# Side-chain changes in a minibinder for a putative bacteriophage protein

The starting design is a 66-residue minibinder that lays its second and third helices against a putative bacteriophage protein from Acetobacteraceae, or possibly one domain of it.

Target: MPMLDVSDLLDDPDFCQTIVVTRMQDGTDGRGEATVEKTTFEFHGVVVPITSQELLRLPDAERLSGGISLYSRFNLLAGDGALSADEIIANNKTYTVVSVDDWGAFGAGFSVARCALLALQNED

Starting design: SLYEENLRFFEDVAERVRGHPKAPKDMPLIIAIFKANAPGASPKKVEKIFRRLMRKVRPIIEKYLN

Predicted complex (target, then binder):
Amino acid sequence: MPMLDVSDLLDDPDFCQTIVVTRMQDGTDGRGEATVEKTTFEFHGVVVPITSQELLRLPDAERLSGGISLYSRFNLLAGDGALSADEIIANNKTYTVVSVDDWGAFGAGFSVARCALLALQNED
Amino acid sequence: SLYEENLRFFEDVAERVRGHPKAPKDMPLIIAIFKANAPGASPKKVEKIFRRLMRKVRPIIEKYLN
Repeated sequence: MPMLDVSDLLDDPDFCQTIVVTRMQDGTDGRGEATVEKTTFEFHGVVVPITSQELLRLPDAERLSGGISLYSRFNLLAGDGALSADEIIANNKTYTVVSVDDWGAFGAGFSVARCALLALQNED
Repeated sequence: SLYEENLRFFEDVAERVRGHPKAPKDMPLIIAIFKANAPGASPKKVEKIFRRLMRKVRPIIEKYLN
């Protein structure tokens, strides 16, 4: 019988694009001074712009205007007091992860990250 | 347009499935894939994407809506 799990579509290169993520980790050097380590990952995901109607139902709507929803199996971090939020690059734009809804990311499911567009210095 | 008609079809299925307490929550991913890949594509490509996604949607329809 066919499975009703659609998460394997996230393995299809025809439907997904490559997403680059930068994860920052706070630490200390051997002298006790604060440091930031950057780690880069690549994964595949589906990117959809956040619509105005979706914003009505989301916290942080002002921050998420112009942002994206990112569907993937990758465990993105929205951050907390100890961890910085992941930064992602999609479609030549940089976003920060605001929230993650995990719909079974470690099994046959996926997660949805709401990502805010980082302010661009170069206005066209 | 073919894109808009097919998107409405998927959105209608998602709305009807949402009324079933045991229905899978997979339709949002299917809609996201369609929204990410079909706009700006040729009508032939839109139909091909739609048929590929229908392989996942048809069992959902048969199990939960019929």

Helix 2 runs from the target's Trp103 across Tyr71 and Val6 to Phe15. Helix 3 follows the target's N-terminal region, including Asp8, Asp12 and Asp14. Every structure and binding outcome here is computed, and none is measured.

Each variant changes the current lead, initially the starting design, and is compared with it. Changes always refer to binder residues.

## Helix 2 and its neighbors

Q: Asn37 rests against target Phe15 and hydrogen-bonds to its backbone. Does N37F compromise binding?

A: Yes, predicted binding is weaker. Phe37 still touches Phe15, but its ring cannot make the hydrogen bond, which probably explains the loss.

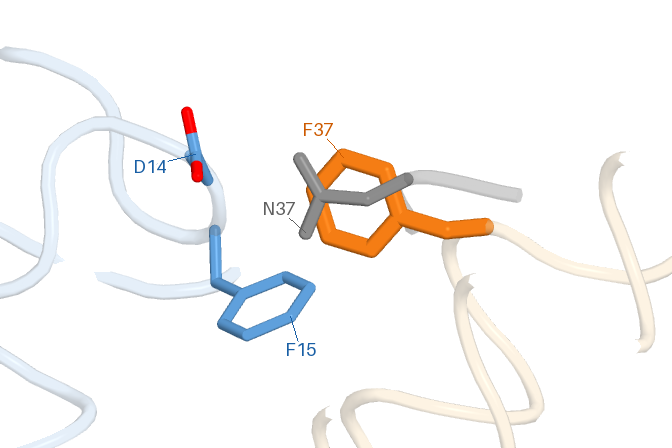
N37F beside target Asp14 and Phe15, with the old side chain gray, the new one orange and target residues blue. Dashes in these pictures mark polar contacts in a single prediction; only those that persist from model to model count as bonds in the text.

Q: Leu29 sits among target Val6, Leu10, Tyr71 and Phe110, while Ala36 grazes target Val46, Val47 and Val48. Does L29H/A36P undermine the current lead?

A: Yes, severely in the prediction, which finds no reliable complex. Histidine brings polarity into a greasy pocket, and proline can disrupt a helix. Either could be responsible.

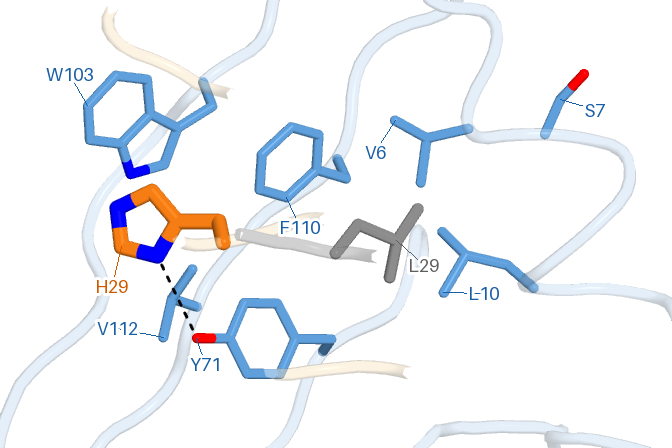
L29H with target Val6, Leu10, Tyr71 and Phe110.

Q: Asp26 touches target Val6, and Ala32 touches target Tyr71. Lys56 lies against target Val6 and Leu9 and forms a salt bridge with Asp8. Is D26F/A32I/K56L deleterious?

A: Yes, it is predicted to be highly deleterious, and the binder's placement becomes uncertain. Larger side chains at 26 and 32 may crowd the interface, and leucine cannot pair with Asp8, but these effects cannot be separated.

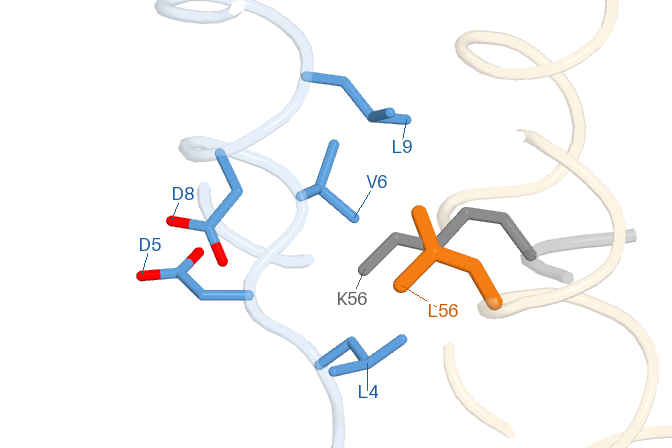
K56L with target Val6, Asp8 and Leu9.

Q: Ile33 contacts target Leu9, Phe15 and Val46, Asn37 bonds to the target's Phe15 backbone, and Lys63 touches target Leu4. Is I33K/N37Q/K63E a better, worse or equivalent binder?

A: A much worse binder by prediction, with no convincing docked arrangement. Burying lysine among hydrophobic residues is a plausible cause, though the longer amide at 37 and the reversed charge at 63 may contribute.

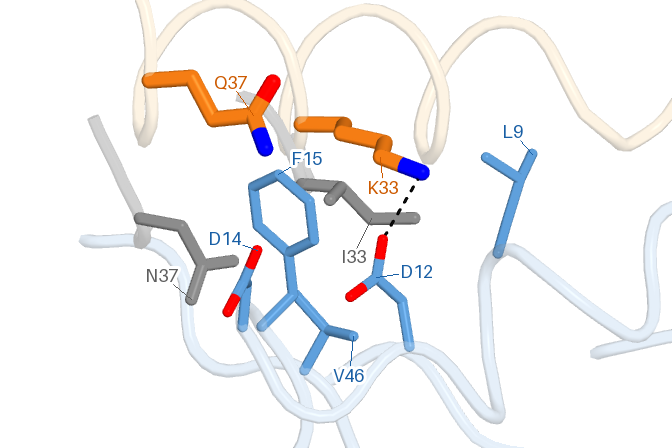
I33K and N37Q near target Leu9, Phe15 and Val46.

Q: Lys25 lies on target Trp103, and Ile33 sits by target Leu9, Phe15 and Val46. Arg52 touches target Phe15 and forms salt bridges with Asp12 and Asp14. Does binding rise after K25N/I33Y/R52Q?

A: No, predicted binding falls sharply, and no dependable pose emerges. Tyrosine may be too large for position 33, while the other changes shorten one side chain and remove the charge that pairs with the aspartates.

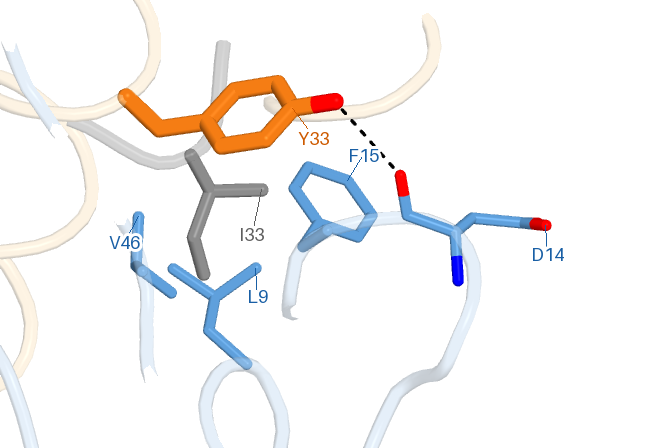
I33Y with target Leu9, Phe15 and Val46.

## The target's N-terminal region and aromatic patch

Q: Arg52 pairs with target Asp12 and Asp14 and leans on Phe15. Does R52W alone compromise binding?

A: Yes, modelled binding weakens. Trp52 touches target Leu9, Asp12 and Phe15, but the salt bridges vanish. Binder Leu53 also loses target Phe15, and binder Lys63 and Tyr64 lose target Leu4. This acidic loop appears to prefer charge to bulk.

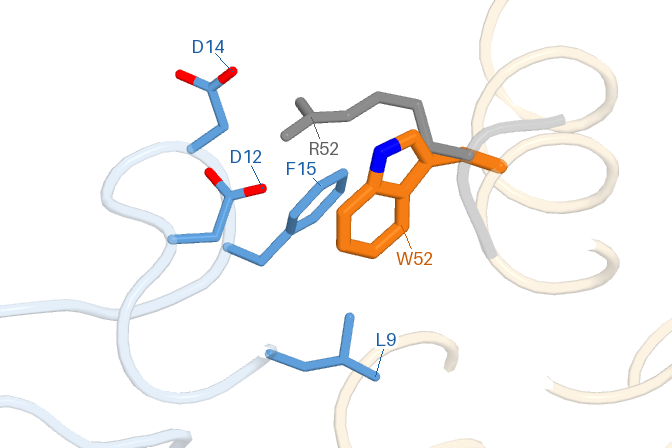
R52W with target Leu9, Asp12, Asp14 and Phe15.

Q: Asp26 touches target Val6, and Leu29 fills the pocket of target Val6, Leu10, Tyr71 and Phe110. Does D26V/L29M undermine the current lead?

A: No, it is predicted to keep pace, and the lead is unchanged. Both new residues retain their predecessors' partners, with some reshuffling around target Leu4 and Val6. Methionine, flexible and hydrophobic, seems a workable substitute for leucine.

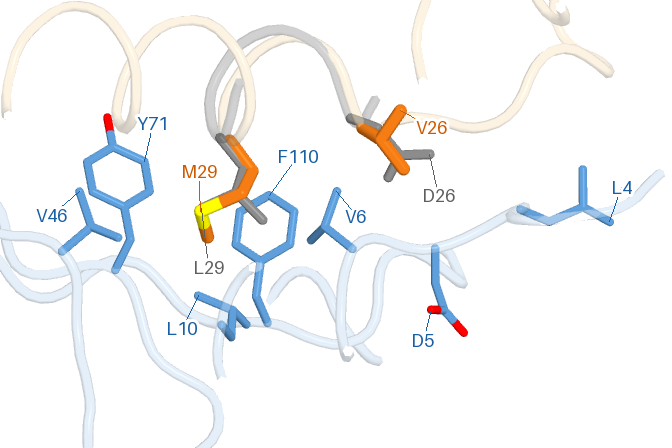
L29M and D26V with target Val6, Leu10, Tyr71 and Phe110.

Q: Lys56 contacts target Val6 and Leu9 and pairs with Asp8. Is K56Y deleterious?

A: No, it is predicted to be advantageous, and this variant becomes the current lead. Tyr56 keeps Val6 and Leu9 and reaches target Leu4 and Asp5. Binder Pro59 picks up target Met1, while binder Lys63 and Tyr64 release Leu4. The ring's broader packing apparently outweighs the lost salt bridge.

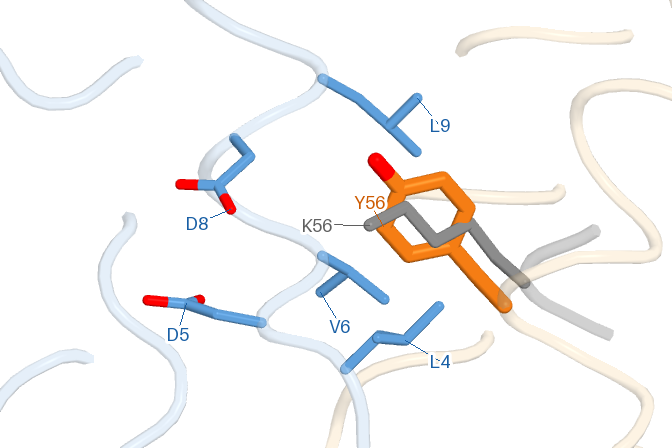
K56Y with target Leu4, Asp5, Val6, Asp8 and Leu9.

Q: Lys25 rests on target Trp103, and Arg52 engages target Asp12, Asp14 and Phe15. Is K25F/R52L a better, worse or equivalent binder?

A: A worse binder, as modelled. Phe25 keeps Trp103 and adds target Phe106, but Leu52 retains only Phe15. The missing salt bridges are the likelier cause, as with R52W, although Phe25 is not tested alone.

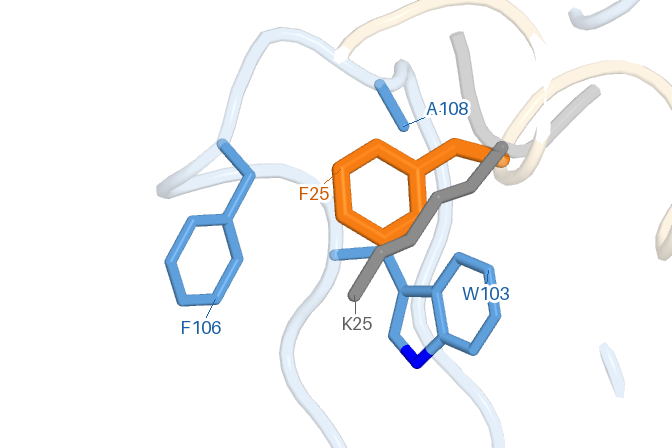
K25F with target Trp103, Phe106 and Ala108.

Q: Tyr56 covers target Leu4, Asp5, Val6 and Leu9, while Tyr64 only brushes target Met3. Does binding rise after Y56I/Y64A?

A: No, predicted binding falls. Ile56 reaches only Val6 and Leu9, and Ala64 has no lasting contact. A new hydrogen bond from binder Lys25 to the target's Phe106 backbone does not compensate. Reduced coverage at 56 is a reasonable suspect, though both rings are removed together.

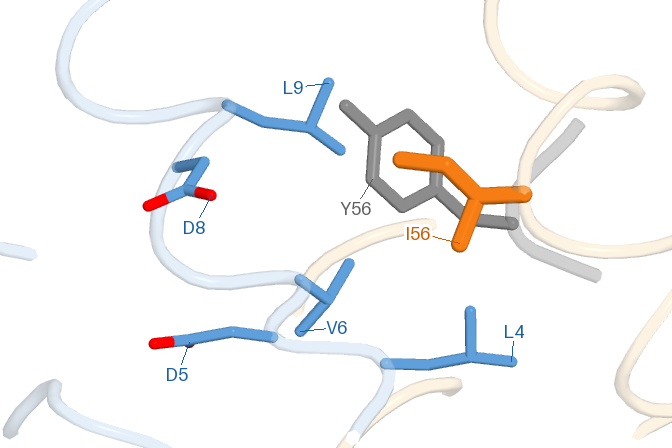
Y56I with target Leu4, Asp5, Val6 and Leu9.

## The hydrophobic center and its edges

Q: Ala36 makes glancing contact with the target strand bearing Val46, Val47 and Val48. Does A36W compromise binding?

A: Yes, predicted binding is badly compromised, and the complex cannot be placed with confidence. Alanine's light contact probably conceals a tight space, too shallow for tryptophan.

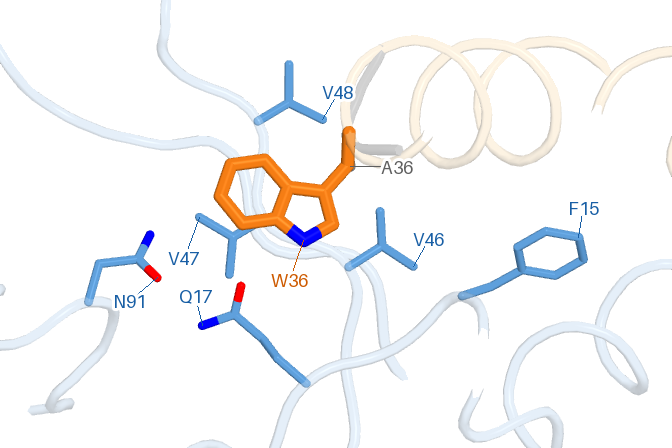
A36W laid onto the earlier design's pose, near target Phe15, Val46, Val47 and Val48.

Q: Leu53 rests against target Leu9 and Phe15, and Lys63 now touches target Met3. Does L53Y/K63R undermine the current lead?

A: Yes, by a large predicted margin. Arg63 keeps Met3, but Tyr53 loses Phe15 and holds only Leu9. A bulky ring with a polar tip may fit poorly here, though the contacts alone do not explain so large a drop.

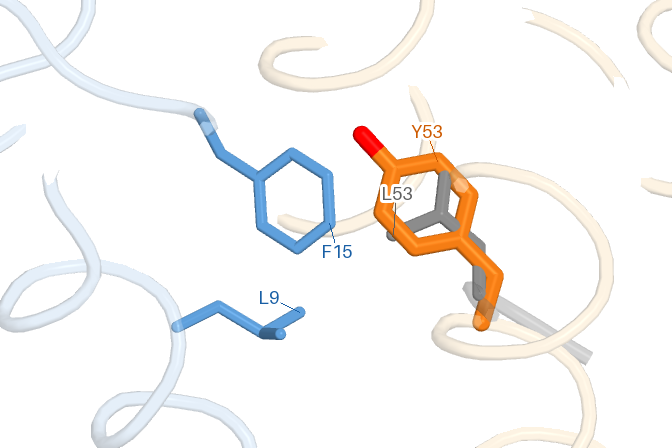
L53Y with target Leu9 and Phe15.

Q: Leu29 contacts target Val6, Leu10, Tyr71 and Phe110, and Tyr56 contacts target Leu4, Asp5, Val6 and Leu9. Is L29I/Y56F deleterious?

A: Yes, the prediction is weaker binding. Both replacements keep the same partners, so those contacts offer no explanation. Isoleucine's branching near the backbone or the missing tyrosine hydroxyl could matter.

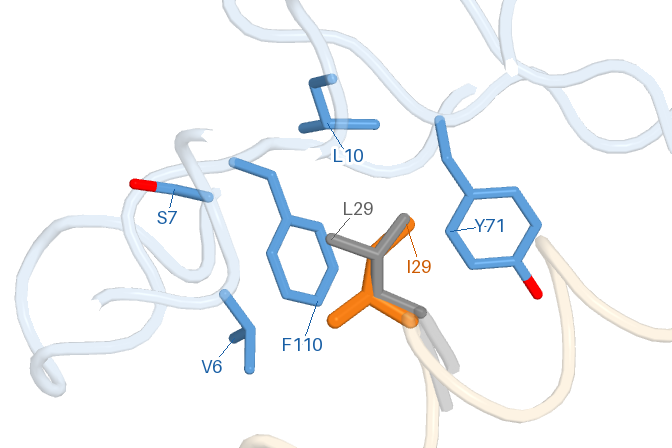
L29I with target Val6, Leu10, Tyr71 and Phe110.

Q: Asp26 touches target Val6, and Ala32 sits against target Tyr71. Is D26S/A32S a better, worse or equivalent binder?

A: A far worse binder in the model, with no trustworthy pose. Serine favors helices less than alanine and brings a hydroxyl to a hydrophobic contact. Position 26 accepts valine in D26V/L29M, which points tentatively toward 32, but neither change is isolated.

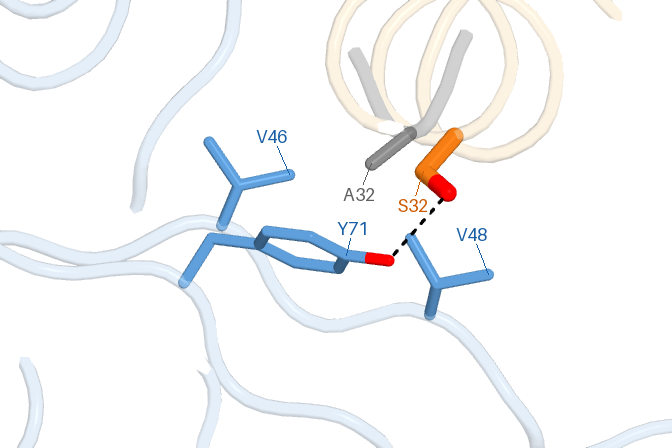
A32S with target Val46, Val48 and Tyr71.

Q: Pro28 touches target Trp103, and Ile33 contacts target Leu9, Phe15 and Val46. The binder's own Val46 has no steady target contact. Does binding rise after P28I/I33V/V46I?

A: Yes, predicted binding rises, and all three changes enter the current lead. Ile28 and Val33 keep the same partners, binder Ile46 stays off the interface, and binder Lys25 gains target Ala108. Replacing proline may steady helix 2, or valine may fit more easily, but no single change can be credited.

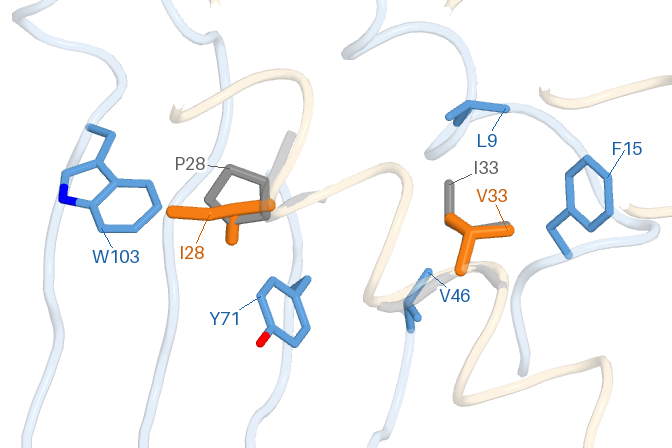
I33V and P28I with target Leu9, Phe15, Val46 and Trp103.

Q: Lys25 touches target Trp103 and Ala108, and Ile28 touches Trp103. Does K25L/I28M compromise binding?

A: No, it strengthens predicted binding, and both changes are carried forward. Leu25 keeps its partners, while Met28 extends from Trp103 to target Tyr71 and Phe110. Methionine's reach and the removal of a charge beside this aromatic patch may both help.

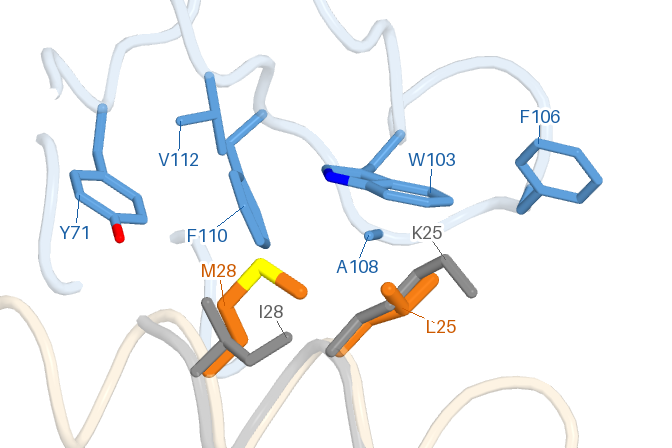
K25L and I28M with target Tyr71, Trp103, Ala108 and Phe110.

Q: Leu29 occupies the pocket of target Val6, Leu10, Tyr71 and Phe110, and Arg52 engages target Asp12, Asp14 and Phe15. Does L29K/R52M undermine the current lead?

A: Yes, predicted binding deteriorates greatly, leaving no credible bound arrangement. The pair puts a charge into a hydrophobic pocket and removes one from an acidic loop. Both probably cost something, in unknown shares.

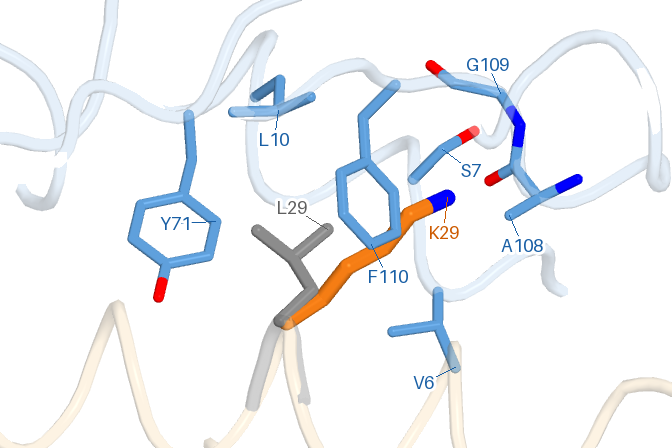
L29K laid onto the earlier design's pose, with target Val6, Leu10, Tyr71 and Phe110.

## What the target wants from a binder

The best design comes from the K25L/I28M variant and differs from the start by K25L/P28M/I33V/V46I/K56Y. It has a confidently modelled interface and is predicted to bind far better than the starting design.

Final design: SLYEENLRFFEDVAERVRGHPKAPLDMMLIIAVFKANAPGASPKKIEKIFRRLMRYVRPIIEKYLN

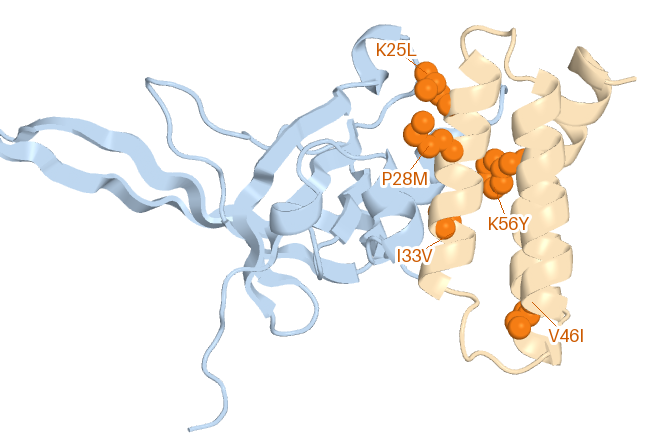
The final complex, with the target pale blue, the binder pale orange and side chains that differ from the start as orange spheres.

The predictions favor a closely fitted hydrophobic center. Binder position 29 suits leucine, or possibly methionine, in the pocket of target Val6, Leu10, Tyr71 and Phe110. Position 33 suits valine or isoleucine and position 53 leucine, both against target Leu9 and Phe15. Binder Leu25 and Met28 cover the patch around target Trp103, and binder Tyr56 spreads over target Asp5, Val6 and Leu9.

They also favor particular polar contacts at the edge: binder Arg52 paired with target Asp12 and Asp14, and binder Asn37 bonded to the target's Phe15 backbone. The salt bridge to target Asp8 appears dispensable when tyrosine takes position 56.

The predictions argue against bulk at binder position 36 and against trading Arg52 or Asn37 for hydrophobic packing. Less directly, because the changes come in combination, they favor keeping alanine at 32 and avoiding polar or charged side chains at 29 and 33 and tyrosine at 33 or 53.